Side-chain changes in a minibinder designed against Cmr5

The target is the bacterial CRISPR type III-B/RAMP module-associated protein Cmr5.

Target sequence: MKTRDQVRAERANALVTALKPETLEEYVGELRELPAMVVQSGIGPTLAFFKARSGPVRSTLYDHLSSWVCEIVFAEPKGDLLTLVMANPASKLMRAQEEALSLAAWLRRFAEARDPKARKS

Starting binder sequence: LSPETQLKLLKAVVIFADKFKEFKKAKKKGGDGKDILKEGYNAAKKYALKNGVPKKIFKRYMKQFLRMFKDDEDDDDFSEDDLEFLFKLIDNDD

Modelled complex:
């Protein structure tokens, strides 16, 4: 029997394992900045910023967070996270934020383990 | 901030962010696009105020959102001059 956190870690590992090696350094960099952005502005504005200043790595990180949180919090595995957050009660916004940060912590741990430059951090 | 207020502020931010497509088109055509940024700010503000968010709270939240752009140096279509324009617009909004 798997805990929710075990399932979250397994998803994070699978997502990181599928990354192209050349994107790992930038992906880790985005994950290092993410918690501070969310604490200061909330998950919603952080996601809006990612869409406004998109790039291959930032879009990938958005998709990783979006697919998981849409599935877990909204029961919509094919949904778009920013859209769902805005279309649902504010309590779901807070749950989406908590779940996104929990996944991001696992994503960072696995990505740093694979990135030689992040090994000392 | 309460979750309900955060959601209202998010919706206002998205109204502003939706103007970025129009702004980028104007920049590609050689315009400065500042009228589009001002339009986006005013539309976001109108939404926030209509929904009971105090102007001071909206202005602070908008500035925090815009700081993400200041710390990010990857987009040359949204210059430091454009960002300075927005900070001044917000600071001068009584």
């Amino acid at each position: 029997m798997k805990t929710r956190d075990q399932v979250r870690a397994e998803r994070a590992n699978a997502l990181v394992t599928a990354l192209k090696p050349e994107t790992l350094e930038e992906y880790v960099g985005e994950l290092r900045e993410l918690p501070a952005m969310v604490v200061q502005s909330g998950i919603g504005p952080t996601l809006a910023f990612f869409k406004a200043r998109s790039g291959p790595v930032r879009s990938t990180l958005y998709d990783h967070l979006s697919s998981w949180v849409c599935e877990i919090v909204f029961a919509e595995p094919k949904g778009d996270l920013l859209t769902l957050v805005m279309a649902n009660p504010a309590s779901k916004l807070m749950r989406a934020q908590e779940e996104a940060l929990s996944l991001a912590a696992w994503l960072r741990r696995f990505a740093e383990a694979r990135d030689p430059k992040a090994r000392k951090s | 901030l309460s979750p309900e207020t955060q959601l209202k502020l998010l919706k206002a931010v998205v109204i502003f962010a939706d103007k970025f497509k129009e702004f980028k088109k104007a920049k590609k055509k050689g315009g400065d696009g500042k009228d589009i940024l001002k339009e986006g700010y005013n539309a976001a503000k109108k939404y926030a105020l209509k929904n009971g968010v105090p102007k001071k709270i909206f202005k602070r939240y908008m500035k925090q959102f815009l700081r993400m752009f200041k710390d990010d140096e990857d987009d040359d279509d949204f210059s430091e001059d454009d960002l300075e324009f927005l900070f001044k617009l917000i600071d001068n909004d009584d």

All structures and outcomes described here are computed, not measured, and real binding may differ.

In the first round, introducing p.Gln64Trp is predicted to lower binding to the target. Gln64, in the binder's third helix, only grazes target Gln40 and Ser41. Tryptophan packs against Ser41, but binder Leu7 and Leu10 lose contact with target Ala90 and Leu82, respectively, suggesting that the bulky ring shifts the binder. The starting design remains the baseline.

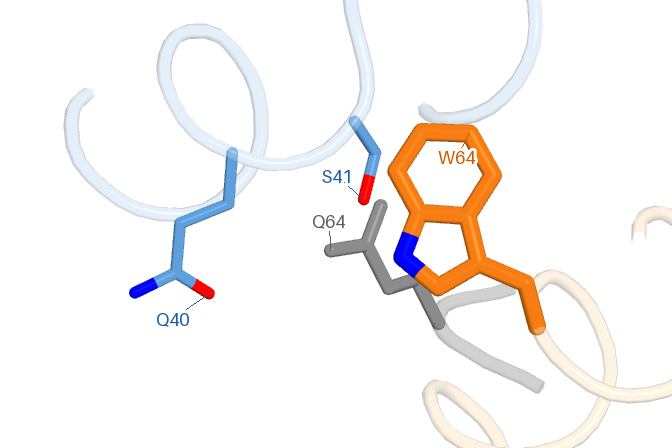
The p.Gln64Trp change near target Gln40 and Ser41, with the old side chain gray, the new one orange and target residues blue. Each close-up shows one of several predicted models, with close polar atoms joined by dashes; a bond that most other predictions lack is treated as absent in the text.

The p.Phe65Asp variant is predicted to bind far more weakly than the baseline. Phe65, also in the third helix, rests on target Pro45, Ala48 and Phe49. With aspartate, no reliable bound arrangement emerges, probably because a small charged group cannot replace an aromatic ring on this nonpolar patch. The change is discarded.

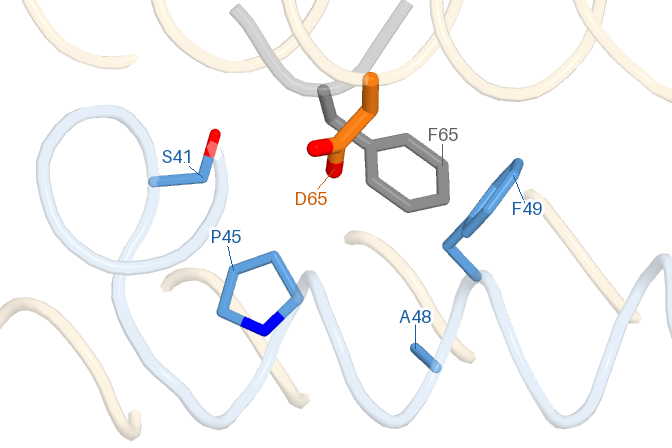
The p.Phe65Asp change with target Ser41, Pro45, Ala48 and Phe49.

If p.Pro3Leu + p.Asp72Trp is made, binding is likely to be much poorer. At the start of the binder's first helix, Leu3 keeps proline's contact with target Met94 but not Ala90. In the loop after the third helix, Trp72 trades the salt bridges to target Arg53 and Arg58 for packing on Glu33, Ala36 and Met37, while still touching Phe49. Binder Phe65 also leaves target Ala48 and Phe49. That displacement may be costly, but neither change can be blamed alone, and both are dropped.

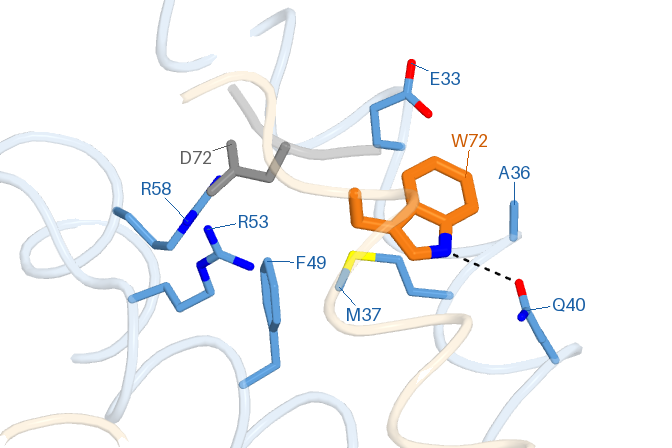
The p.Asp72Trp change with target Glu33, Ala36, Met37, Phe49, Arg53 and Arg58.

Introducing p.Gln64Asn is expected to raise binding. Like glutamine, asparagine makes only glancing contact with target Gln40 and Ser41, so the contacts do not explain the gain. A shorter amide may simply fit this polar site more easily, consistent with the result for tryptophan. This variant becomes the baseline.

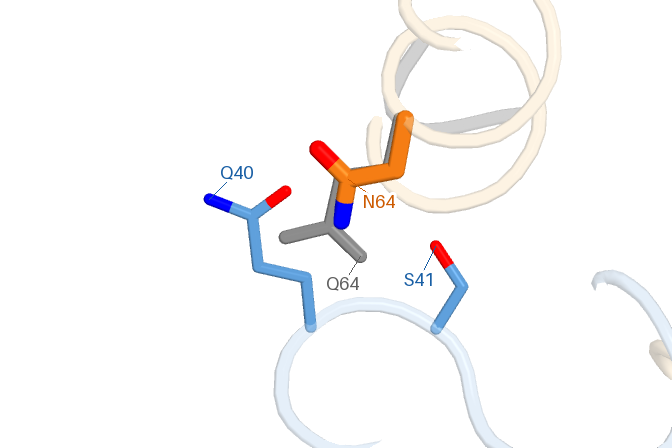
The p.Gln64Asn change beside target Gln40 and Ser41.

Against the new baseline, the p.Gln6Tyr variant binds more weakly in the prediction. Gln6, in the first helix, brushes target Leu93 and Met94, whereas tyrosine brushes only Leu93. Binder Pro3 and Glu4 lose their respective contacts with target Met94 and Ala90, and the backbone of binder Phe78 loses a hydrogen bond to target Arg53. The ring appears to unsettle its neighbors without gaining any packing, so Gln6 stays.

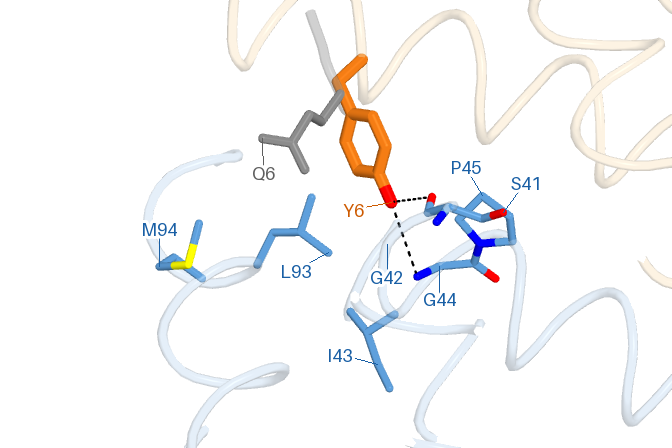
The p.Gln6Tyr change with target Ser41 through Pro45, Leu93 and Met94.

With p.Pro3Tyr, binding is likely to be comparable to the baseline. Tyrosine preserves proline's packing on target Ala90 and Met94 and extends to Leu93, while binder Val14 loses target Leu82. The gain and loss may offset each other, and the change is not adopted.

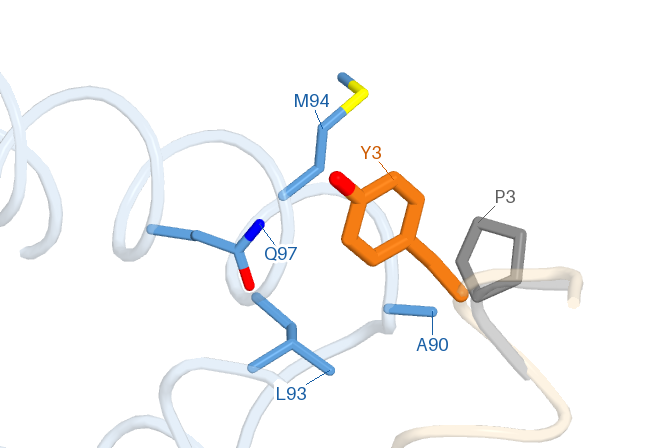
The p.Pro3Tyr change with target Ala90, Leu93, Met94 and Gln97.

Introducing p.Phe69Tyr is predicted to reduce binding. Phe69, in the third helix, lies against target Phe49, Ala52 and Arg53, but tyrosine retains only Phe49. Binder Val14, Phe20 and Phe65 also lose packing, although binder Tyr61 and Asn64 gain contacts with target Ser41 and Gln40. The added hydroxyl may be hard to accommodate in this close-packed site. Phe69 is retained.

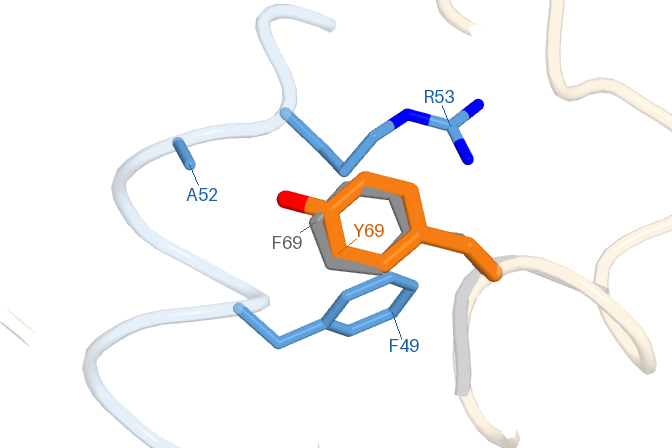
The p.Phe69Tyr change with target Phe49, Ala52 and Arg53.

The p.Met68Arg variant and the baseline are predicted to bind about equally. Met68, in the third helix, packs against target Met37, Pro45, Thr46 and Phe49. Arginine keeps Met37 and Phe49 and forms hydrogen bonds to Gln40, Ser41 and the Met37 backbone, while binder Phe69 loses target Ala52. Its long stem and polar tip plausibly compensate for the lost packing. The baseline is unchanged.

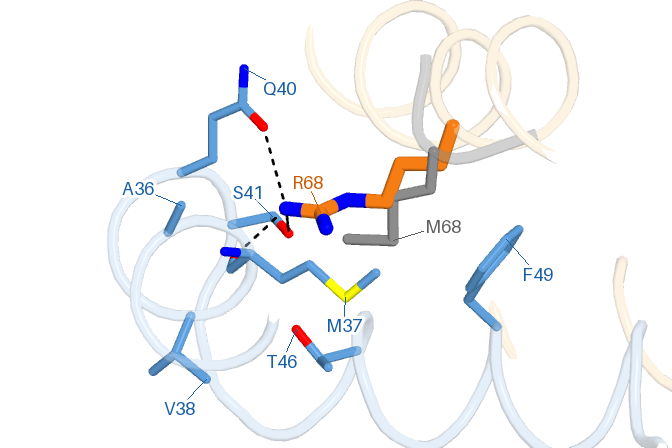
The p.Met68Arg change with target Met37, Gln40, Ser41, Thr46 and Phe49.

If p.Pro3Arg + p.Lys11Leu is made, binding is likely to be far poorer. Arg3 keeps target Ala90 but loses Met94, and Leu11 packs on target Met86 as lysine did. Along the same helix, binder Glu4 and Leu7 lose target Ala90, and binder Leu10 loses target Leu82. The first helix seems to sit less snugly, though which change is responsible is unresolved. Neither is kept.

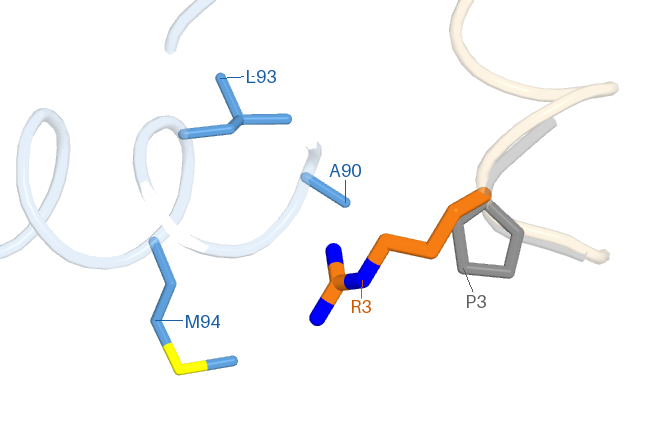
The p.Pro3Arg change near target Ala90, Leu93 and Met94, with the old binder superimposed on the new pose.

Introducing p.Leu10Trp + p.Val14Met is expected to lower binding sharply. Both positions lie in the first helix and contact target Leu82 and Met86. Trp10 gives these up, keeps target Gly44 and Pro45, and adds Ile43 and Leu93, while Met14 adds Gly44 and Val85. Binder Pro3 and Glu4 lose their packing on the target, suggesting that the combined bulk levers the start of the helix away. The pair is rejected.

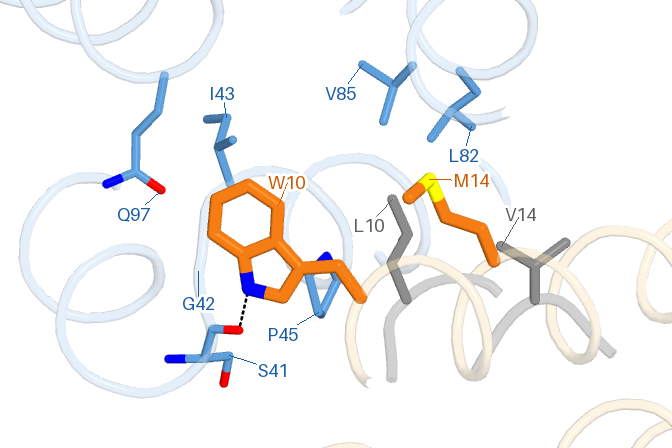
The p.Leu10Trp + p.Val14Met changes with target Ile43, Pro45, Leu82 and Val85.

The p.Ala17Leu + p.Tyr61Gln variant is predicted to bind more tightly than the baseline. Ala17, in the first helix, has no consistent target contact, whereas leucine reaches target Ala48 and Ala52. In the third helix, Tyr61 only skims target Ser41 in this baseline, and glutamine likewise skims Gln40 and Ser41. Binder Phe20 and Phe65 lose target Ala52 and Ala48, respectively, and binder Val14 loses target Leu82. Leucine may cover the two alanines better, but its effect is not separated from that of Gln61. Both changes enter the baseline.

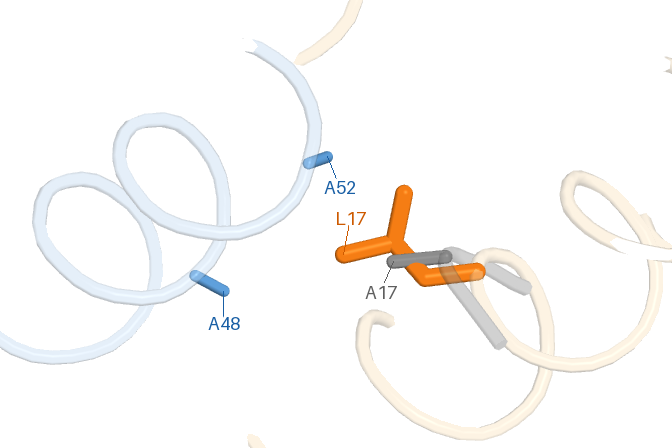
The p.Ala17Leu change with target Ala48 and Ala52.

With p.Pro3Ala, binding is likely to be similar. Alanine packs on target Ala90 and Met94 just as proline does, so the proline ring appears dispensable. The change is not carried forward.

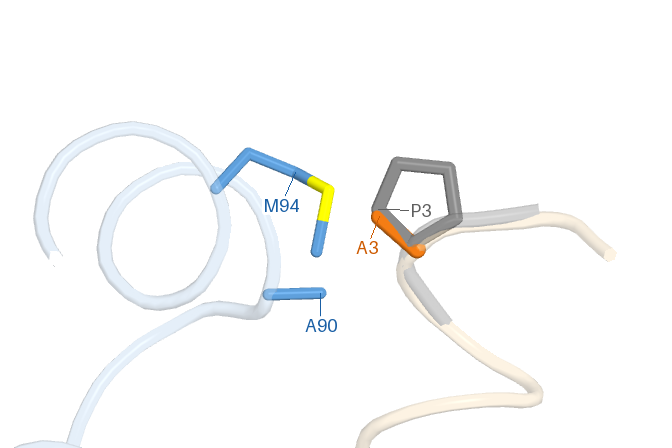
The p.Pro3Ala change with target Ala90 and Met94.

Introducing p.Met68Phe + p.Asp72Ala is predicted to leave binding essentially intact. Phe68 keeps target Met37 and Phe49 and exchanges Thr46 for Ser41. Ala72 loses the packing on target Phe49 and the salt bridges to Arg53 and Arg58, while the backbone of binder Asn64 gains a hydrogen bond to target Gln40. Either the salt bridges contribute little or the phenylalanine makes up for them. The baseline stands.

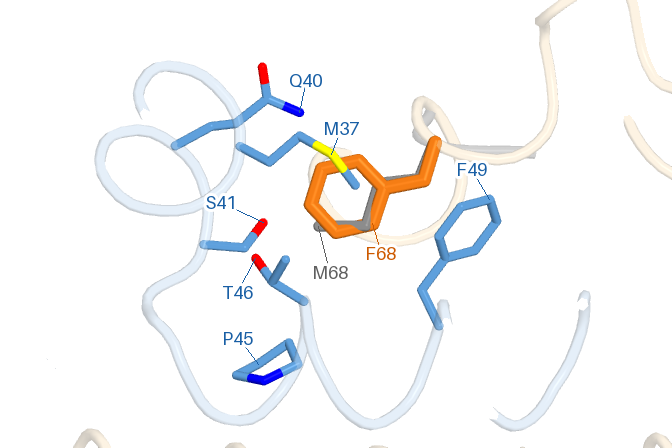
The p.Met68Phe change with target Met37, Ser41, Thr46 and Phe49.

The p.Glu22Lys variant matches the baseline in predicted binding. Neither side chain at this first-helix position makes lasting contact with the target, which probably explains why reversing the charge matters so little. Glu22 stays.

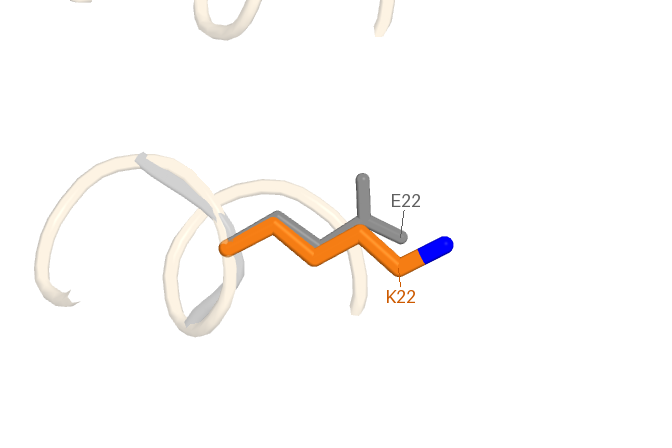
The p.Glu22Lys change, with no target residue close enough to be drawn.

If p.Pro3Val + p.Asp74Gln is made, binding is likely to be comparable. Valine maintains the contacts with target Ala90 and Met94. In the loop, Asp74 scarcely reaches target Arg53, whereas glutamine packs against it and hydrogen-bonds to its backbone. Binder Lys24 and Asp72 also gain hydrogen bonds, to target Ala52 and Arg53. These may add little because water competes for exposed polar groups. Neither change is adopted.

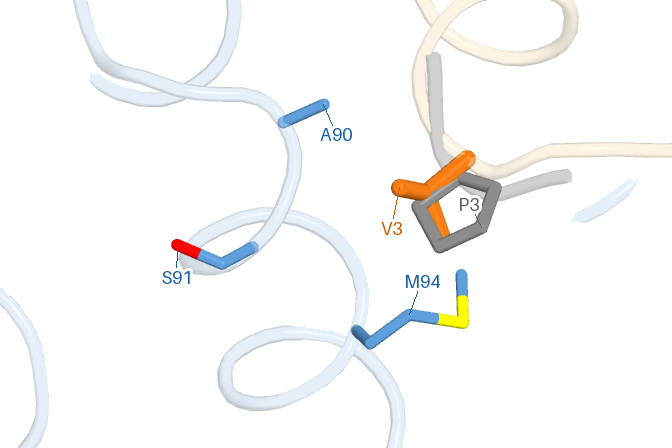
The p.Pro3Val change with target Ala90, Ser91 and Met94.

Introducing p.Met68Ala + p.Phe78Tyr is expected to weaken binding. Ala68 retains target Phe49 but no longer reaches Met37 or Thr46, and Tyr78, in the loop, loses phenylalanine's marginal contact with target Arg53. Since the larger arginine and phenylalanine are tolerated at position 68, lost packing there is a plausible cause, although Tyr78 may contribute. Both changes are dropped.

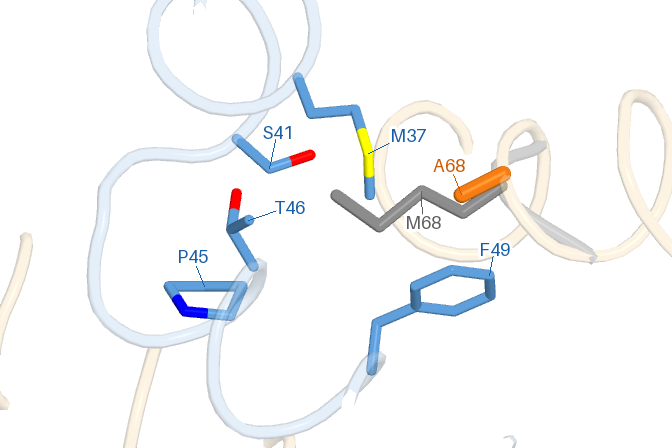
The p.Met68Ala change with target Met37, Pro45, Thr46 and Phe49.

The best design overall carries p.Ala17Leu + p.Tyr61Gln + p.Gln64Asn and is predicted to bind far better than the starting design. Its interface is modelled with confidence and includes a hydrogen bond from binder Asn64 to target Gln40.

Final binder sequence: LSPETQLKLLKAVVIFLDKFKEFKKAKKKGGDGKDILKEGYNAAKKYALKNGVPKKIFKRQMKNFLRMFKDDEDDDDFSEDDLEFLFKLIDNDD

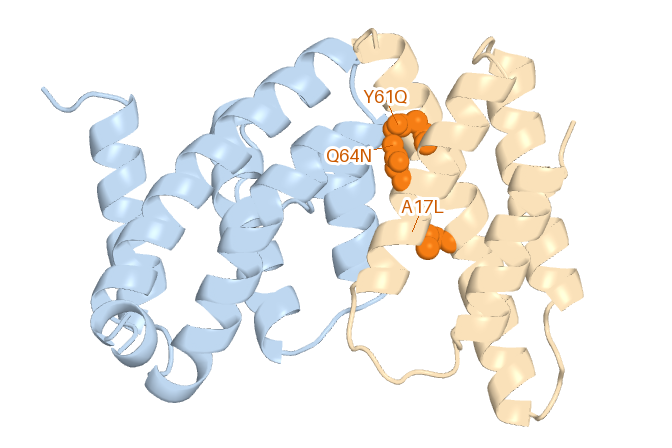
The final complex, with the target pale blue, the binder pale orange and side chains that differ from the start as orange spheres.

For this target, the predictions favor two binder helices laid against a mostly nonpolar surface. In the third helix, they favor phenylalanine at 65, on target Pro45 and Phe49, and at 69, on target Phe49 and Arg53. Position 68 appears to need a side chain long enough to reach target Met37, and position 64 suits a short amide beside target Gln40. In the first helix, Leu7, Leu10 and Val14 cover target Ala90, Leu93, Leu82 and Met86. Leu17, on target Ala48 and Ala52, is favored in combination with Gln61. Position 3 accepts several side chains that preserve contact with both target Ala90 and Met94, while the salt bridges of binder Asp72 can be lost, at least alongside Phe68.

The predictions disfavor aspartate at 65, a ring hydroxyl at 69, large aromatics at 6 or 64, and enlarging 10 and 14 together. Extra contacts, whether polar or nonpolar, do not reliably improve predicted binding, particularly when they come at the expense of existing packing along either helix.